Target, a histidine kinase from Alphaproteobacteria: MLAGQLMDLRSMLHRQGVIFAYSGYVTEPVLSGVGEALKQKLTIDDADTKTLRSVFAVFVEQMQNIIRYSAEKARQEMPPADEQGALMEMRYGILTIGREGNDYVVCAGNLVRKDDAGRLAERLEKVRNMSKDDLKILYKEQLRADPEQGSKGAGLGLTEIARRASKPIEYDFADVDGDHVFFALRATI

Starting minibinder: SLSFSELREYLLRFYRTALKYHDAVDAGDGDSDEGKALYKEARKLFIAIMGTDNEKMFEEWLMDD

The two are predicted to dock like this:
């Protein structure tokens, strides 16, 4: 029973080429730990330096998307030092990093509200349909923009993911309940 | 070691500084006081992000398009 369940999970991950998987609340220790592991790989593996830089950049933006958009939230209670102290809010999601042939694959997924899914899909379709040259131009434009004037509407993180990918990004939504869908975003690098 | 939010902030600052440096180089100002200051700032950010002073790796990051 236990061994069989774990073997089934391993088989699913193995079929998809997954090397690393995390499912849970995205916390600072988890983010830092994965980030450090990727940085160590960058410093050791000279043969894939550009590819690993792209994996690192996509990891950062995929995690930021979970932090920003996940509808699954938990609050960590902490004694407030003053009334202005915000409680830490944690966002639930899944991250996988794996291989497909000679490519790296970075996937992330999280629950989103149906109200948000349409707008997210519009942003994703825009960057998915753009050429690499146009994505580089858009990313530079977004980097030059005043963060207060354009940061929320510009989709800087999605542009970074799309420009780093070696082929068009893939995304979809799965129905969960009346108010929510499960969002997945796959970048092949 | 940086927290994740600091890491992302420093990465964005690095990319913005690198973009300004590339603009200066394209304008013929890469060796100006401004161009040298941008290069130095980008290197400082790279060291904070990566924890290494490897010049070859830094220049590969700086020239990453």
């Amino acid at each position: 029973m236990l061994a069989g369940q774990l073997m089934d999970l391993r088989s699913m991950l193995h079929r998809q080429g997954v090397i690393f998987a995390y499912s849970g609340y995205v916390t600072e220790p988890v983010l830092s730990g994965v980030g450090e592991a990727l940085k160590q790989k960058l410093t050791i593996d000279d043969a894939d330096t550009k590819t690993l830089r792209s994996v690192f950049a996509v990891f950062v933006e995929q995690m930021q998307n979970i932090i920003r958009y996940s509808a699954e939230k938990a609050r960590q209670e902490m004694p407030p030092a003053d009334e202005q102290g915000a409680l830490m809010e944690m966002r639930y999601g899944i991250l996988t990093i794996g291989r497909e042939g000679n490519d790296y694959v970075v996937c992330a997924g999280n629950l989103v509200r149906k109200d948000d899914a349409g707008r997210l899909a519009e942003r994703l379709e825009k960057v998915r349909n753009m050429s690499k040259d146009d994505l580089k131009i858009l990313y530079k434009e977004q980097l030059r923009a005043d963060p207060e004037q354009g940061s929320k509407g510009a989709g800087l993180g999605l542009t970074e993911i799309a420009r780093r990918a070696s082929k068009p990004i893939e995304y979809d939504f799965a129905d969960v309940d009346g108010d929510h869908v499960f969002f997945a975003l796959r970048a092949t690098i | 070691s940086l927290s994740f939010s600091e890491l992302r902030e420093y990465l964005l600052r690095f990319y913005r500084t690198a973009l300004k440096y590339h603009d200066a180089v394209d304008a013929g100002d890469g060796d100006s006081d401004e161009g040298k200051a941008l290069y130095k700032e980008a290197r400082k950010l790279f060291i904070a992000i990566m924890g290494t002073d490897n010049e070859k790796m830094f220049e590969e990051w700086l020239m990453d398009d």

No measurements entered this work; every structure and every outcome was a computed prediction.

## Variant 1: Leu7 to Tyr

With Leu7 to Tyr engineered into its first helix, the binder was predicted to be a far looser partner. Leu7 had rested against target Phe56. Tyrosine kept that contact and hydrogen-bonded to target Glu36 and Lys39, but binder Met50, Met57 and Trp61 came away from target Leu42, Thr43 and Phe56, respectively. The larger ring probably cost more in neighbouring packing than its polar contacts repaid. The starting design remained the template.

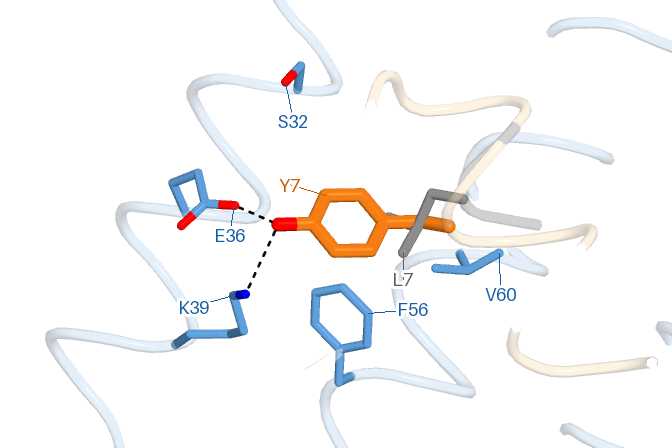
Binder Leu7 (gray) to Tyr (orange), with target Ser32, Glu36, Lys39, Phe56 and Val60 in blue. Dashes in these pictures mark polar contacts in a single prediction; the description keeps to bonds found in a majority of the models.

## Variant 2: Leu19 to Tyr

The Leu19 to Tyr variant's predicted affinity sank below the template's. Leu19, on the first helix, had lain against target Lys140, Leu143 and Arg144. Tyrosine exchanged Arg144 for Tyr139, while binder Leu12 replaced Tyr15 against target Leu143. These exchanges did not clearly explain the loss.

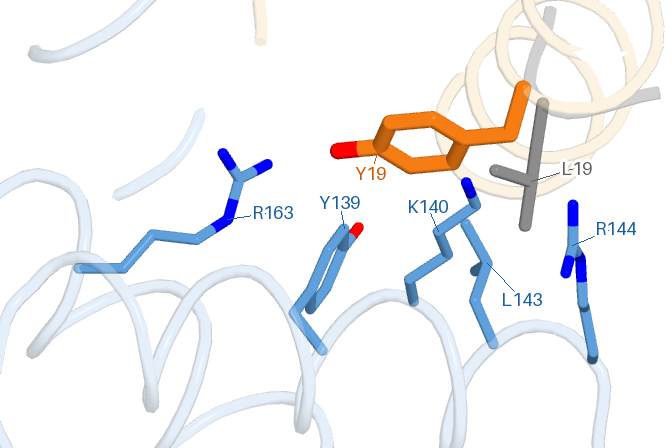
Leu19 to Tyr, with target Tyr139, Lys140, Leu143 and Arg144.

## Variant 3: Leu19 to Phe

Given Leu19 to Phe, modelled binding rose. The ring kept target Lys140 and Leu143, left Arg144, and reached Lys136 and Tyr139. Binder Tyr15 also moved onto target Tyr139, and binder Asp23 gained a salt bridge to target Lys140. Since tyrosine differs only by a hydroxyl, this patch of aromatic and aliphatic carbon apparently suited a ring without a polar tip. This variant became the template.

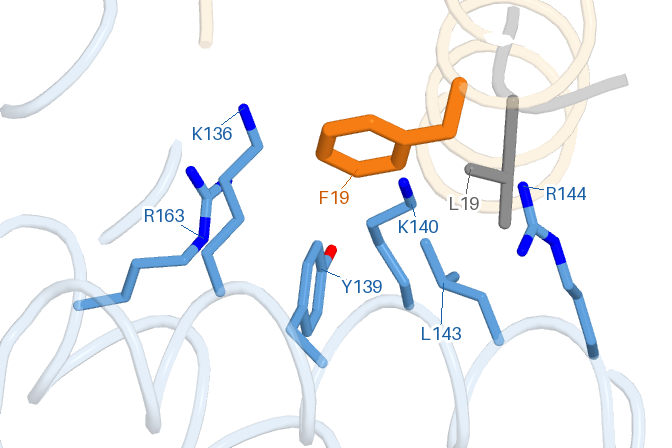
Leu19 to Phe, with target Lys136, Tyr139, Lys140 and Leu143.

## Variant 4: Glu60 to Met

The Glu60 to Met variant's computed affinity was lower than the template's. Glu60, on the third helix, had only grazed target Thr49 and Arg53. Methionine settled against Thr49, but that may not have compensated for removing a negative charge near Arg53.

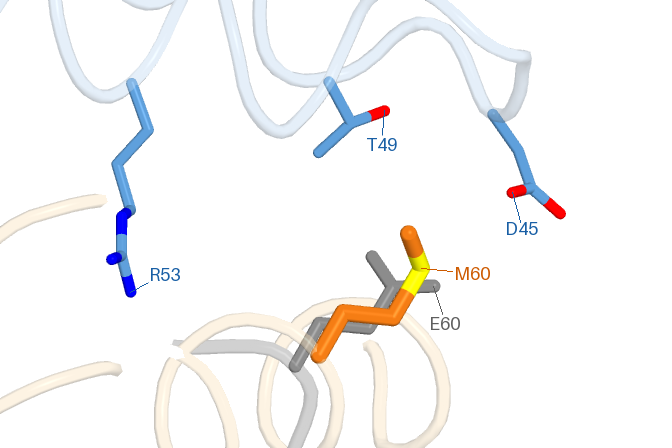
Glu60 to Met, with target Asp45, Thr49 and Arg53.

## Variant 5: Met50 to Arg

Met50 to Arg greatly destabilized the modelled complex. From the second helix, Met50 had nestled against target Lys39 and Leu42, whereas arginine made only glancing contacts. Binder Met57 and Trp61 also lost target Thr43 and Phe56, respectively. A positive group was probably a poor match for a nonpolar patch beside a lysine.

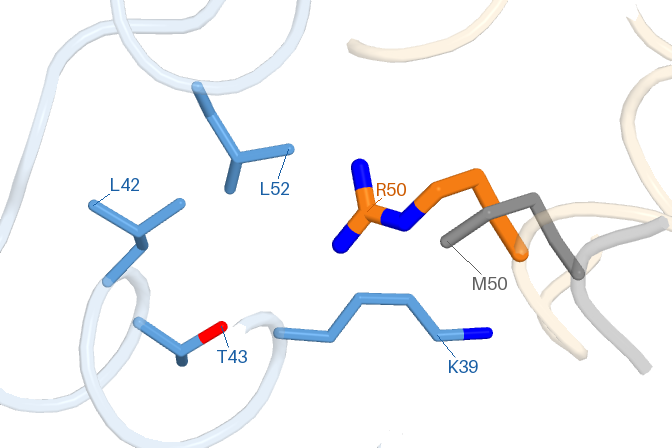
Met50 to Arg, with target Lys39, Leu42, Thr43 and Leu52.

## Variant 6: Arg8 to Lys

The Arg8 to Lys variant was predicted to perform far worse than the template. Arg8, on the first helix, had lain along target Val60, Glu61 and Gln64, forming a salt bridge with Glu61 and a hydrogen bond to the Ser151 backbone. Lysine retained only Val60. Charge alone seemed insufficient: arginine's broad, flat guanidinium can span partners that lysine's compact amine cannot.

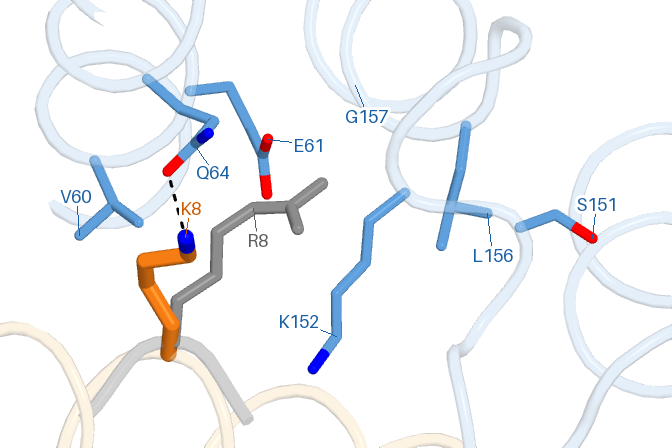
Arg8 to Lys, with target Val60, Glu61, Gln64 and Ser151.

## Variant 7: Leu11 to Met

With Leu11 to Met in its first helix, the binder became a much looser partner in the prediction. Methionine kept leucine's contacts with target Phe56 and Val60 and added Ala57, but binder Trp61 lost its hold on Phe56. The longer, more flexible chain may have disturbed a fit that branched leucine supported.

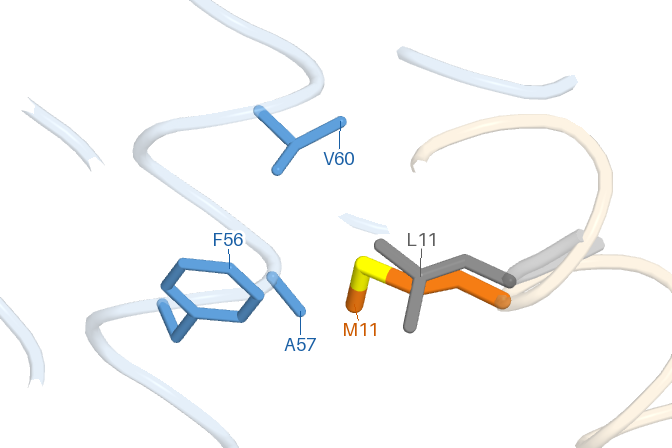
Leu11 to Met, with target Phe56, Ala57 and Val60.

## Variant 8: Ile49 to Tyr

The Ile49 to Tyr variant's expected affinity fell far below the template's. This second-helix position hydrogen-bonded to target Lys39 through the backbone both before and after. However, binder Leu11 lost contact with target Phe56, suggesting that the bulky ring upset nearby packing indirectly.

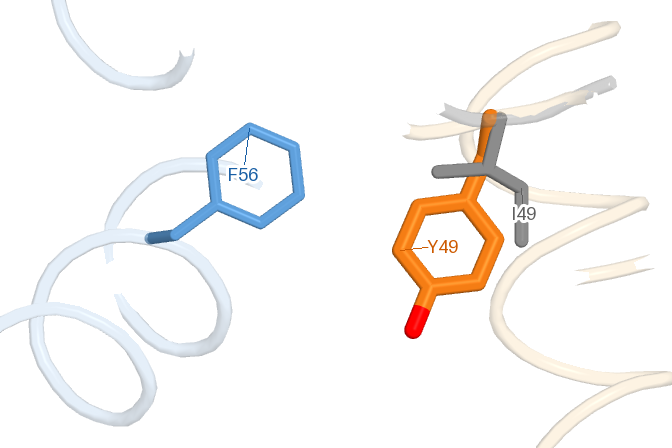
Ile49 to Tyr, with target Phe56.

## Variant 9: Met57 to Leu

Given Met57 to Leu, predicted binding stayed about level. Both side chains reached from the third helix to target Thr43, so either nonpolar shape appeared adequate. The template kept methionine.

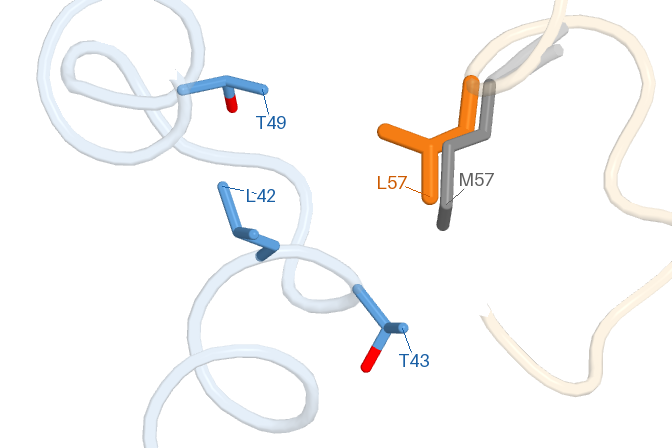
Met57 to Leu, with target Leu42, Thr43 and Thr49.

## Variant 10: Glu60 to His

For Glu60 to His, computed affinity came out lower than the template's. Like methionine, histidine turned a marginal contact with target Thr49 into a firmer one. It too lacked glutamate's negative charge, which may have mattered more near target Arg53.

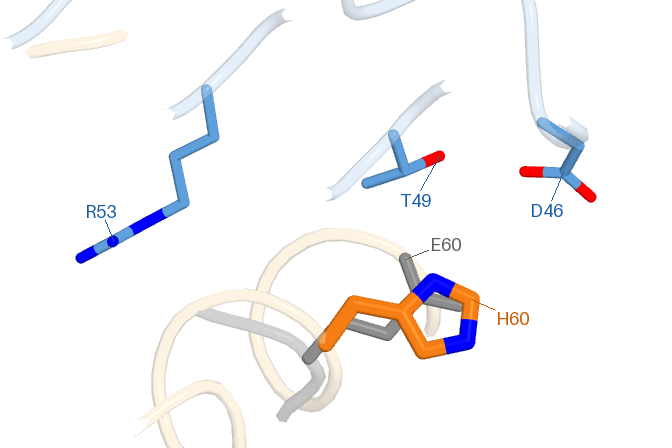
Glu60 to His, with target Asp46, Thr49 and Arg53.

## Variant 11: Ser5 to Tyr

Ser5 to Tyr left the predicted stability of the complex essentially unchanged. Neither residue, early in the first helix, touched the target consistently, so the ring presumably had nothing to grip. The substitution was not kept.

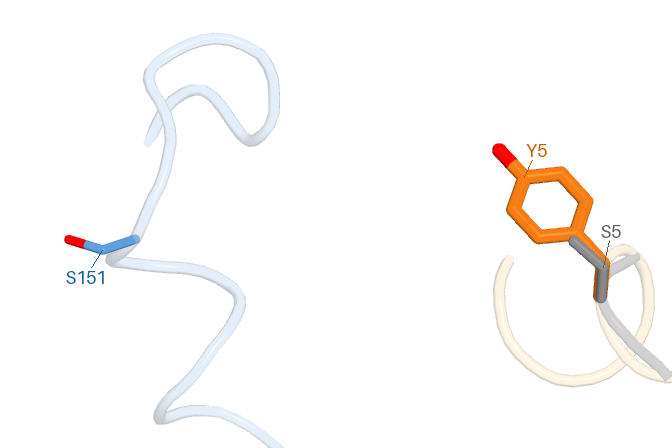
Ser5 to Tyr, with target Ser151.

## Variant 12: Phe4 to Arg

The Phe4 to Arg variant performed far worse than the template in the prediction. Phe4, at the start of the first helix, had sat among target Leu31, Val60, Met63 and Ile67, with a backbone hydrogen bond to Glu28. Arginine merely brushed Glu28. The binder shifted on the target, and even its distant Asp23 lost the salt bridge to target Lys140. Phenylalanine probably served as a hydrophobic anchor that a charged chain could not replace.

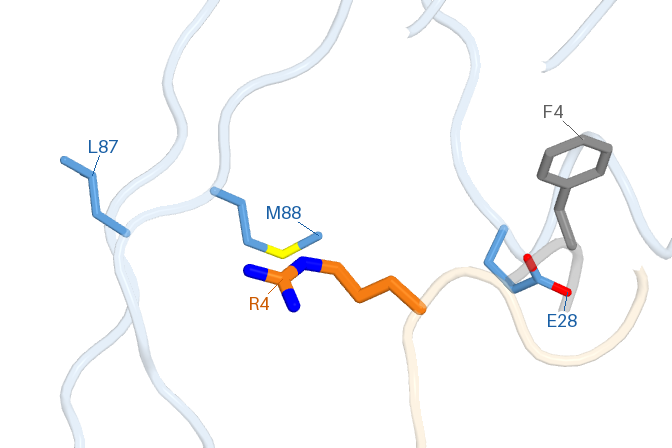
Phe4 to Arg, with the old binder laid onto the new pose, beside target Glu28, Leu87 and Met88.

## Variant 13: Ser5 to Pro

With Ser5 to Pro built in, the binder was predicted to be a tighter partner. Serine had made no lasting contact and proline only skimmed target Glu28, so the contacts did not explain the gain. Proline often suits a helix's first turn and may have steadied the backbone beside binder Phe4, as tyrosine would not. This variant, which retained Phe19, became the template.

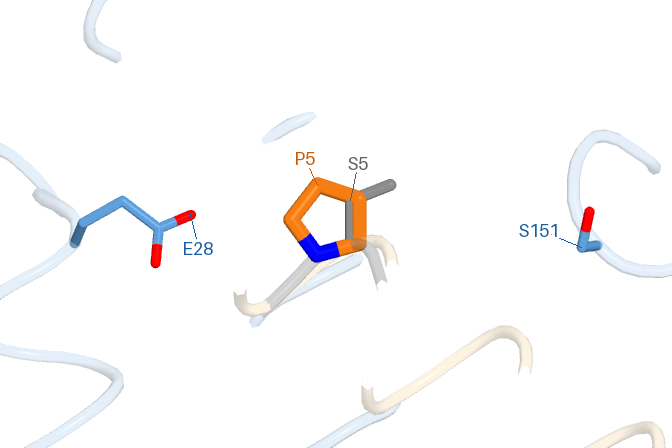
Ser5 to Pro, with target Glu28 and Ser151.

## Variant 14: Ser3 to Thr

The Ser3 to Thr variant's modelled affinity stayed roughly level with the template's. In the loop before the first helix, both small hydroxyl-bearing residues scarcely met target Glu28, and the extra methyl seemed to add nothing. Serine stayed.

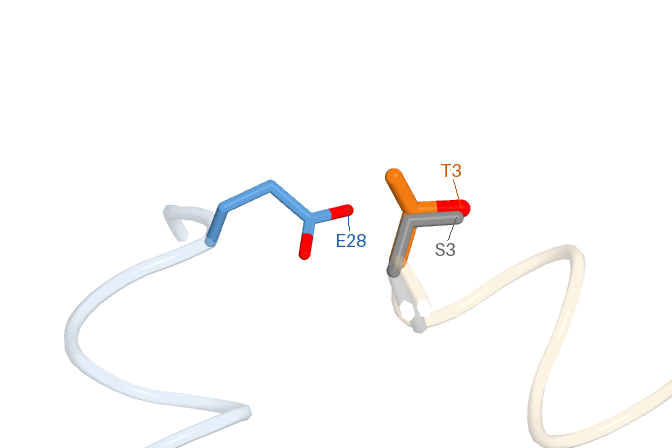
Ser3 to Thr, with target Glu28.

## Variant 15: Glu60 to Leu

Given Glu60 to Leu, predicted binding dropped. Where glutamate had hardly made contact, leucine leaned on target Thr49 and gained a backbone hydrogen bond to Arg53. As with methionine and histidine, closer contact accompanied a poorer result, consistent with a longer-range electrostatic role for glutamate.

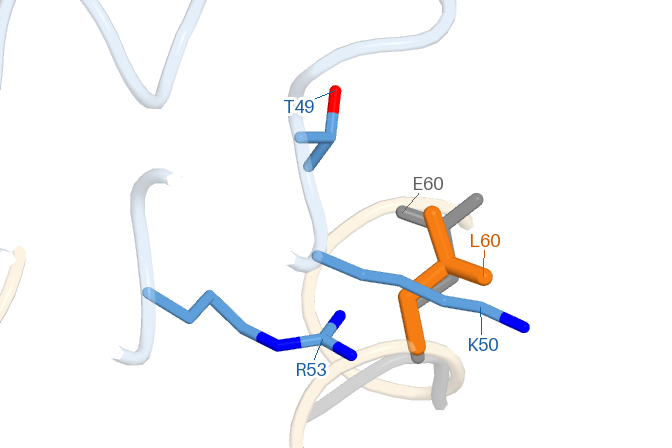
Glu60 to Leu, with target Thr49, Lys50 and Arg53.

## What the predictions favored

The best design overall carried Ser5 to Pro and Leu19 to Phe: SLSFPELREYLLRFYRTAFKYHDAVDAGDGDSDEGKALYKEARKLFIAIMGTDNEKMFEEWLMDD

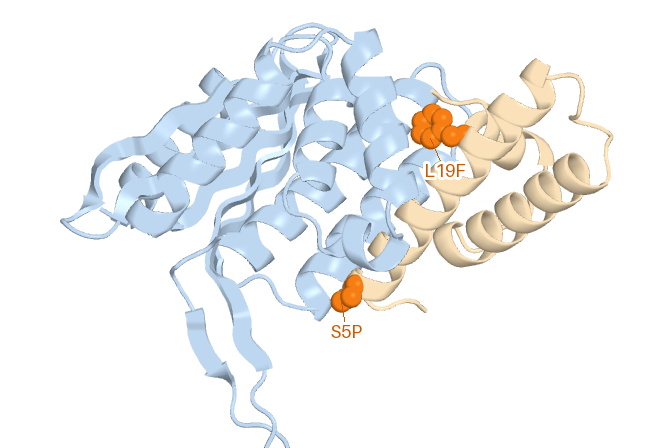
The final complex, with the target pale blue, the binder pale orange, and binder Pro5 and Phe19 as orange spheres.

In this confidently predicted interface, the binder's first helix supplied most of the contact. The predictions favored Phe4 in the hydrophobic patch around target Met63, compact leucines at binder positions 7 and 11 against target Phe56, and Arg8 paired with target Glu61. They also favored a hydroxyl-free ring at binder position 19, against target Tyr139 and Leu143, and proline at position 5.

Elsewhere, the favored binder set nonpolar Met50 against target Leu42, Met57 (or equally leucine) against target Thr43, and Trp61 against target Phe56. Its acidic Asp23, Asp64 and Asp65 paired with the target's lysines and arginines, although these positions, like Trp61, were never varied.

The predictions disfavored arginine at binder positions 4 and 50, tyrosine at 7, 19 and 49, lysine at 8, methionine at 11, and trading Glu60 for a neutral side chain. Every variant that lost a contact with target Phe56 was predicted to bind far more weakly, whatever it gained elsewhere.